# Side-chain changes in a minibinder against Oceanospirillum acylphosphatase

The target was acylphosphatase from Oceanospirillum, a small enzyme that hydrolyses acyl phosphates.

Target sequence: MQSIAKIALVKGRVQGVWYRKNTQQQALKLGLTGWAMNRKDGSVEVYAQGSNDAVDSLMQWLWKGSPLSRVDHVSIEQAEPVDITSFEVR

Its site comprised loop residues Gly16, Val17, Trp18, Pro67, Leu68 and Ser69, helix residues Arg20, Lys21, Asn22 and Gln25, and strand residues Arg13, Arg70 and Val89. The binder was a helical protein of 94 residues.

Starting binder sequence: SAEAEVDDFEANGESNARWLDKEGDLSPETMRRARAMFRMAKALYKELMANPAVTRRNKRRLDRTFRIMRDAYRRYKRRYNRKHGLPNDDGKDD

Backbone model:
């Protein structure tokens, strides 16, 4: 078993609409660790670590987001694993 | 922490209510999304109100925020119903 990590930057109407909370709920369903964090520029940063299929599934889901979000862009990059055991809203 | 979760609920709830009050799209799709968001907020509100780590002061913050969201959702639904020739139900399907 080999964990991978990716980091995404999500742009759009994604702050103040529970985007991070919905991302956390989805990530936990997929068995992922990481975080979803508001950035100062209005974007949401999402780091996810776990199996390749689960991480990829979350990255695809980020385009959907929370019910009242509007996702304009998702950029995805490889990231280094970190020693965390939860998925946090930061 | 329980305090952080209450802070987060308050910030998102107030922002969401402001967004919904400004939302001019009265399509069935946007109404479905508004209802889904309100249902999610109600579930989270109930979860936090049941959390023994949440203080009485913070329960008052949750109550206030939930009422703000509920009132904004009901205002949106009344606009939707008027546009579509539907009766106002004053919260029957909230």

All structures and binding effects described here were computed, and none was measured. Each step made changes to the best design so far, called the template, and was compared with it.

1. The predicted outcome of tryptophan in place of Phe9 and isoleucine in place of Ser15 was a loss of binding. Either ring at position 9 lay against target Trp18, but isoleucine lacked the hydroxyl with which serine had hydrogen-bonded to the backbone of target Gly16. That missing bond was a plausible cause, though neither change was tested alone. Neither was kept.

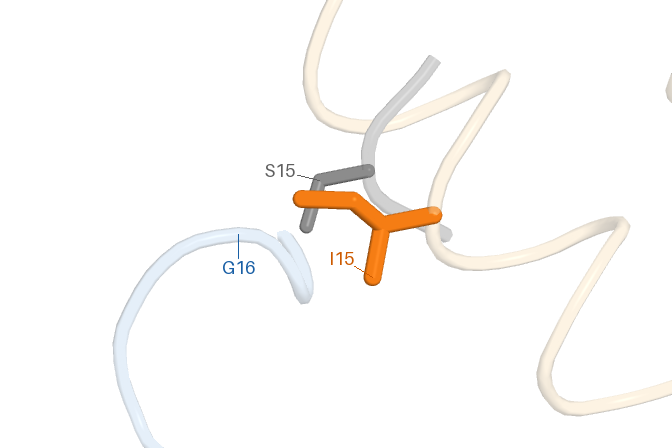
Isoleucine in place of Ser15 near target Gly16, with the old side chain gray, the new one orange and the target blue. Throughout, dashed lines are the polar contacts of just the one model drawn; the text counts only contacts that most of the models share.

2. Valine in place of Met37 was predicted to reduce affinity. Valine still met target Trp18, Pro67 and Leu68 from helix 2, but binder Leu44 lost contact with Trp18. A short, branched side chain may have seated this helix less well, and Met37 stayed.

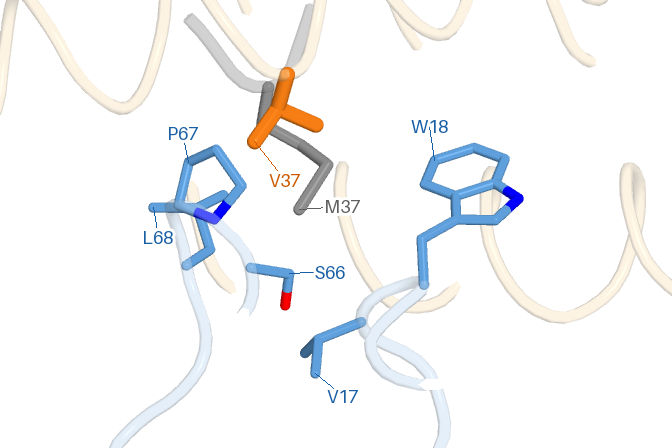
Valine in place of Met37, with target Trp18, Pro67 and Leu68.

3. The modelled affinity with leucine in place of Asp8 and proline in place of Phe9 trailed the template's by far. The original residues had formed a salt bridge with target Arg20 and packed against target Trp18, respectively. The rejected variant could not be placed reliably, leaving only general chemistry as a guide: leucine has no charge, and proline tends to break helices.

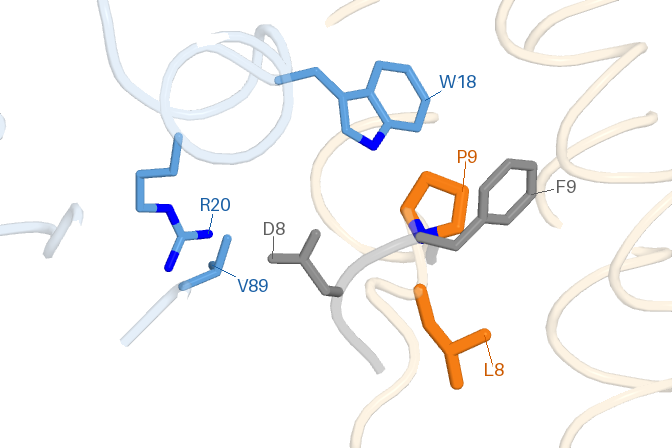
Leucine in place of Asp8 and proline in place of Phe9, overlaid on the template's pose near target Trp18, Arg20 and Val89.

4. All told, the variant with serine in place of Asn16 was expected to bind far more strongly. Asparagine had rested against target Trp18, whereas serine hydrogen-bonded to the backbone of target Gly16 through both its main chain and its hydroxyl. Binder Glu23 also gained a salt bridge with target Arg13. The smaller residue probably let helix 1 settle closer to the loop, and this variant became the template.

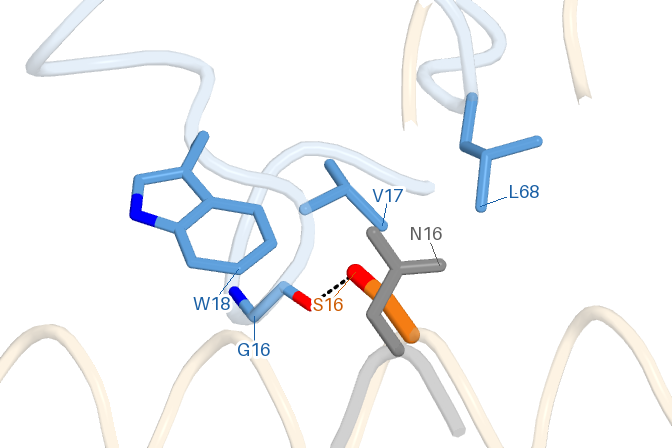
Serine in place of Asn16, with target Gly16, Val17 and Trp18.

5. The computed result of tyrosine in place of Asp8 and alanine in place of Met40 was a large loss of binding. Tyrosine reached target Trp18, Arg20, Lys21 and Val89 but gave up the salt bridge, while alanine lost methionine's contact with Trp18. The new contacts apparently could not repay the lost charge pairing, the lost packing, or both. The template stood.

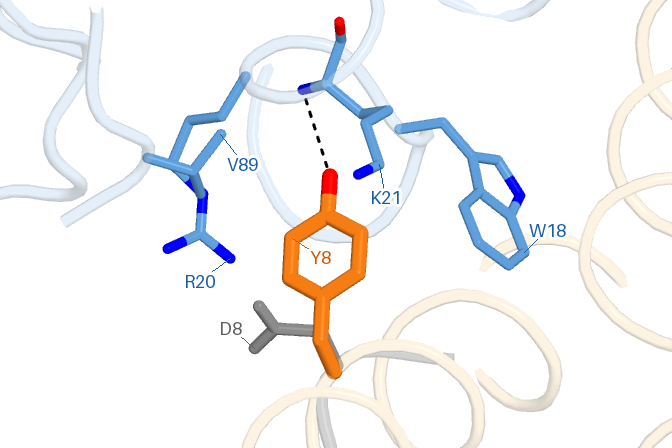
Tyrosine in place of Asp8, with target Trp18, Arg20, Lys21 and Val89.

6. Phenylalanine in place of Met40 and histidine in place of Tyr45 were together predicted to enhance affinity. Methionine had touched only target Trp18; the broad phenylalanine ring also covered target Lys21, Asn22 and Gln25. Position 45 made no lasting contact before or after, so the ring was the likelier contributor, although it was not isolated. Both changes entered the template, despite the loss of binder Glu23's salt bridge.

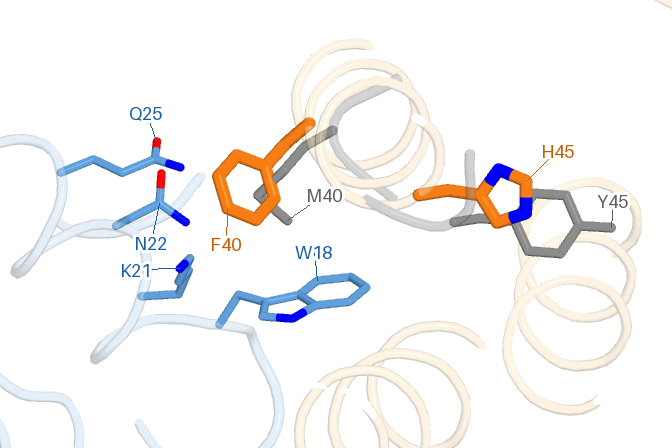
Phenylalanine in place of Met40 and histidine in place of Tyr45, with target Trp18, Lys21, Asn22 and Gln25.

7. The expected affinity with phenylalanine in place of Asn12 and isoleucine in place of Ser16 fell far below the template's. Both new side chains lay against target Trp18, but binder positions 12, 15 and 16 lost their hydrogen bonds to the backbone of target Gly16 through Trp18. Nonpolar bulk seemed a poor substitute for polar partners along this loop, and the pair was dropped.

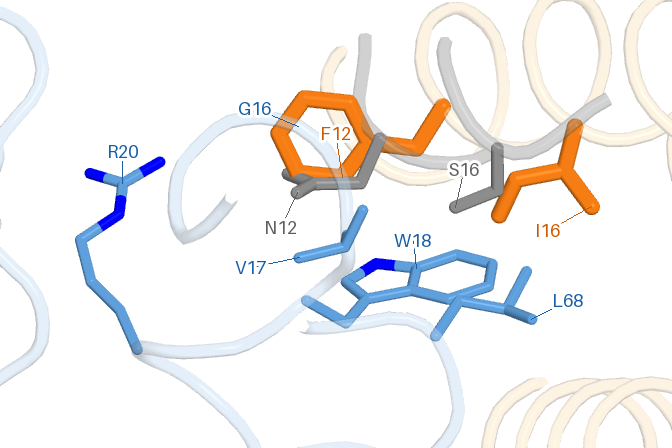
Phenylalanine in place of Asn12 and isoleucine in place of Ser16, with target Gly16, Val17, Trp18 and Leu68.

8. Overall, the variant with tyrosine in place of Phe9 and glutamine in place of Trp19 was modelled to bind much like the template. Tyrosine preserved the ring contact with target Trp18, and glutamine hydrogen-bonded to target Arg13 where tryptophan had packed against it. This may have been an even trade, and neither change was adopted.

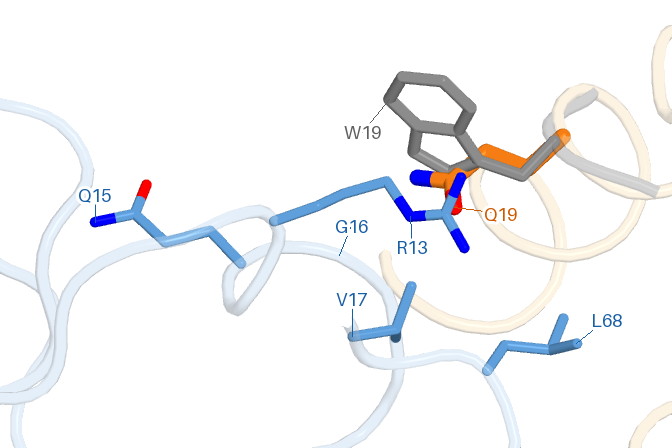
Glutamine in place of Trp19, with target Arg13 and nearby loop residues.

9. The predicted outcome of leucine in place of Trp19 and valine in place of Met69 was a gain in binding. Leucine maintained the packing against target Arg13, while valine, on helix 3, largely withdrew from target Trp18. Binder Arg33 gained a hydrogen bond to the backbone of target Pro67, and binder Met37 gained packing against Trp18. The smaller residues perhaps let helix 2 fit better, and both were carried forward.

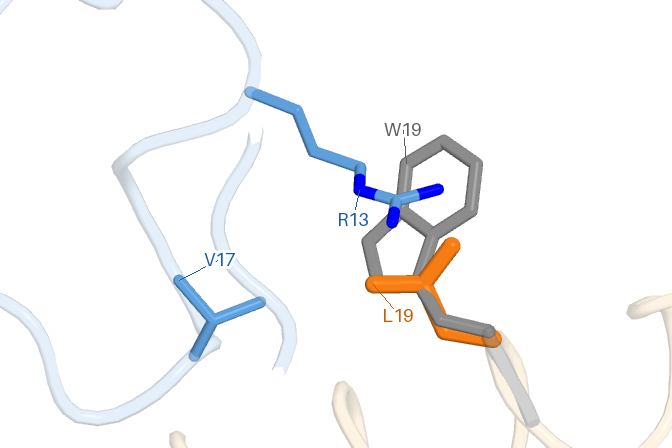
Leucine in place of Trp19, with target Arg13 and Val17.

10. Tryptophan in place of Phe9 and methionine in place of Gly13 were computed to reduce affinity sharply. Methionine pressed against target Trp18, which glycine had only grazed, while the ring at position 9 nearly lost that contact. Enlarging residues a helical turn apart may have crowded the target's ring. Both changes were discarded.

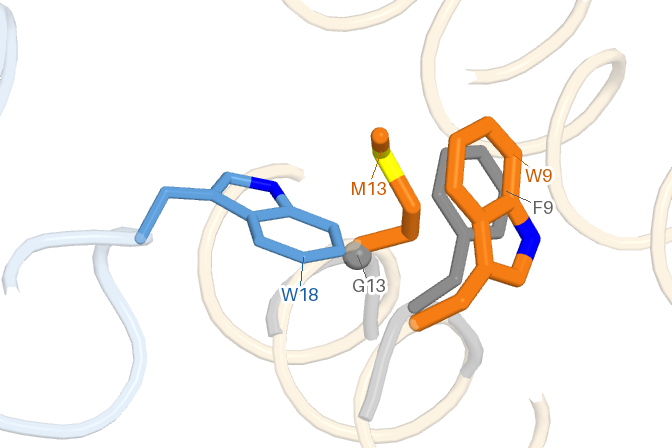
Tryptophan in place of Phe9 and methionine in place of Gly13, with target Trp18.

11. The modelled affinity with valine in place of Ala34 and histidine in place of Lys83 roughly equalled the template's. Position 34 merely brushed target Leu68 in either form, and position 83 never held a contact. Such peripheral positions presumably mattered little, and the template was retained.

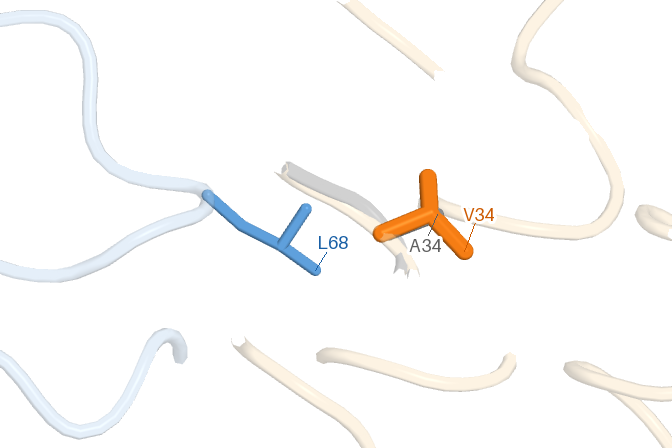
Valine in place of Ala34, with target Leu68.

12. On balance, the variant with tyrosine in place of Phe9 and glutamate in place of Asp21 was predicted to bind about as well as the template. Tyrosine again took over the contact with target Trp18, and neither acid at binder position 21 engaged the target steadily. Nothing was carried forward.

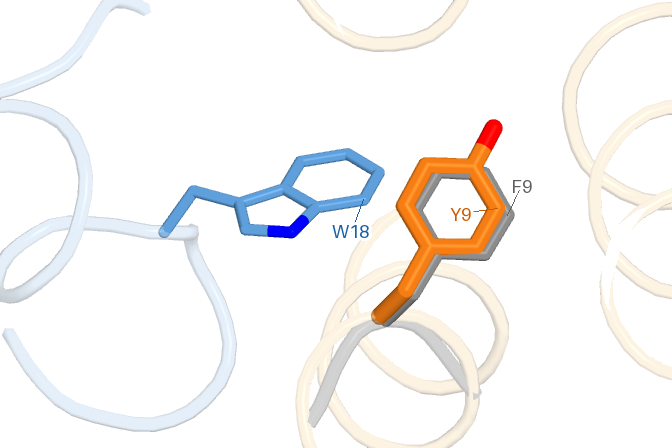
Tyrosine in place of Phe9, with target Trp18.

13. The expected outcome of tyrosine in place of Phe9 and serine in place of Ala36 was no real difference in binding. Each change added a hydroxyl while preserving the existing contact, with target Trp18 and Pro67 respectively. There seemed to be room for these groups but no benefit, so the template remained.

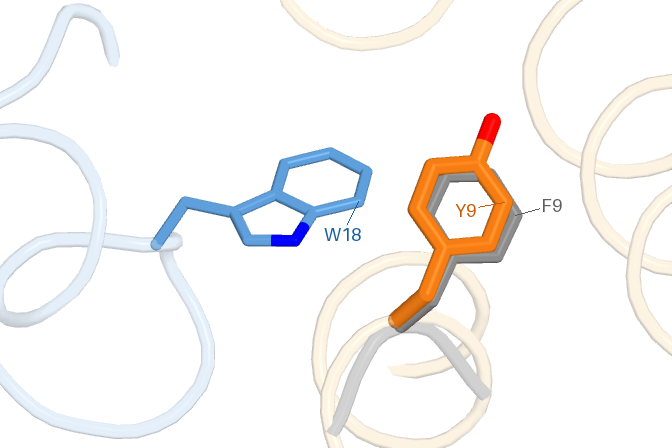
Target Trp18 beside tyrosine in place of binder Phe9.

14. Tyrosine in place of both Asn12 and Leu44 was predicted to lower affinity greatly. Binder Tyr12 hydrogen-bonded to target Arg20 and Asn38 but surrendered asparagine's bonds to the backbone of target Val17 and Trp18. Binder Tyr44 retained leucine's contacts with target Trp18 and Lys21. As in step 7, suspicion fell on the lost backbone bonds, and the variant was set aside.

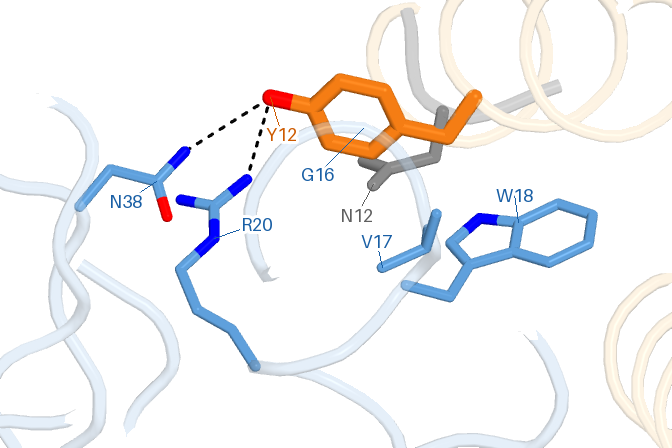
Tyrosine in place of Asn12, with target Val17, Trp18, Arg20 and Asn38.

15. The computed affinity with methionine in place of both Gly13 and Ala36 lagged far behind the template's. The methionines lay against target Trp18 and Pro67 respectively, but binder Arg33 lost its bonds to the target backbone and binder Met37 left Trp18. Long side chains at these formerly small positions may have wedged the surfaces apart. Neither was kept.

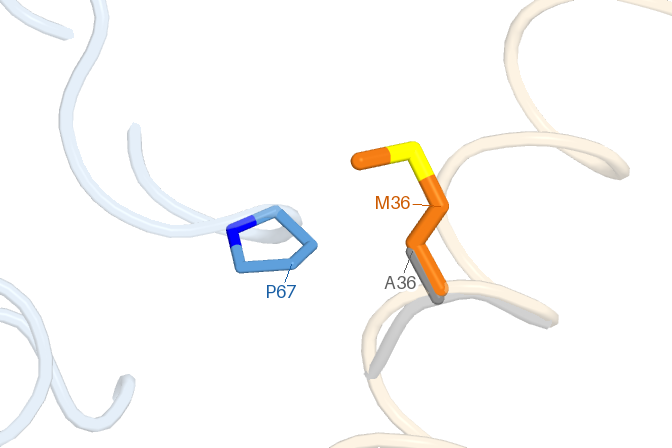
Methionine in place of Ala36, with target Pro67.

16. In sum, the variant with tryptophan in place of Asn12 was modelled to bind far more weakly. Tryptophan met target Trp18 and Lys21 but made none of asparagine's backbone bonds. Binder Asp8 also lost its salt bridge, and binder Ser16 lost a bond to target Gly16. This lone change gave the clearest evidence that a large ring could not replace Asn12, which stayed.

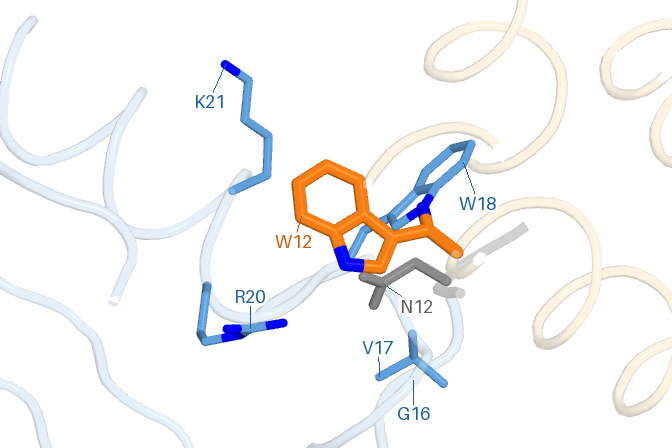
Tryptophan in place of Asn12, with target Gly16, Val17, Trp18, Arg20 and Lys21.

17. The predicted result of lysine in place of Arg33 and tryptophan in place of Met37 was essentially unaltered binding. Lysine gave up arginine's bonds to the backbone of target Pro67 and Ser69, but also its closeness to the like charge of target Arg70. Tryptophan added Pro67 to methionine's contacts with target Trp18 and Leu68. Gains and losses may have cancelled, and the template stood.

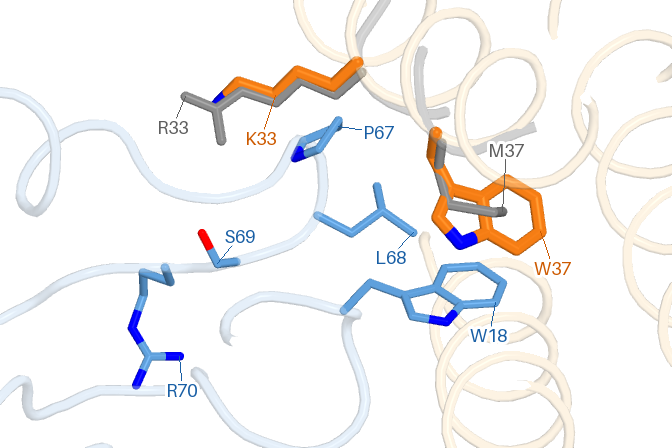
Lysine in place of Arg33 and tryptophan in place of Met37, with target Trp18, Pro67, Leu68, Ser69 and Arg70.

The best design was that of step 9, carrying Ser16, Leu19, Phe40, His45 and Val69. Its predicted binding was far better than the starting design's, and its interface was modelled with confidence.

Final binder sequence: SAEAEVDDFEANGESSARLLDKEGDLSPETMRRARAMFRFAKALHKELMANPAVTRRNKRRLDRTFRIVRDAYRRYKRRYNRKHGLPNDDGKDD

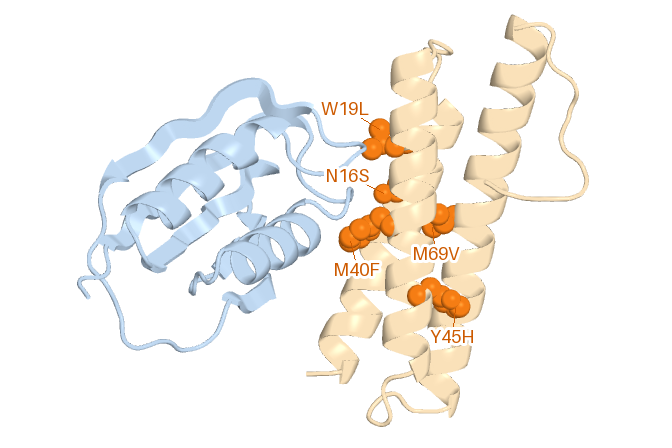
The final complex, with the target pale blue, the binder pale orange and side chains that differ from the start as orange spheres.

The predictions favored compact polar side chains at binder positions 12, 15 and 16, where asparagine and serines bonded to the backbone of the target's Gly16 to Trp18 loop. They also favored nonpolar cover for target Trp18 from binder Phe9, Met37, Phe40, Ala41 and Leu44, with tyrosine tolerated at position 9. At the edges, binder Asp8 paired with target Arg20, binder Leu19 lay against target Arg13, and binder Arg33 bonded to the target's Pro67 loop.

The predictions argued most clearly against large rings at binder position 12 and valine at 37. On evidence from paired changes only, they also disfavored bulk at 13, 15, 16 and 36, proline or tryptophan at 9, alanine at 40, and removal of the acid at 8.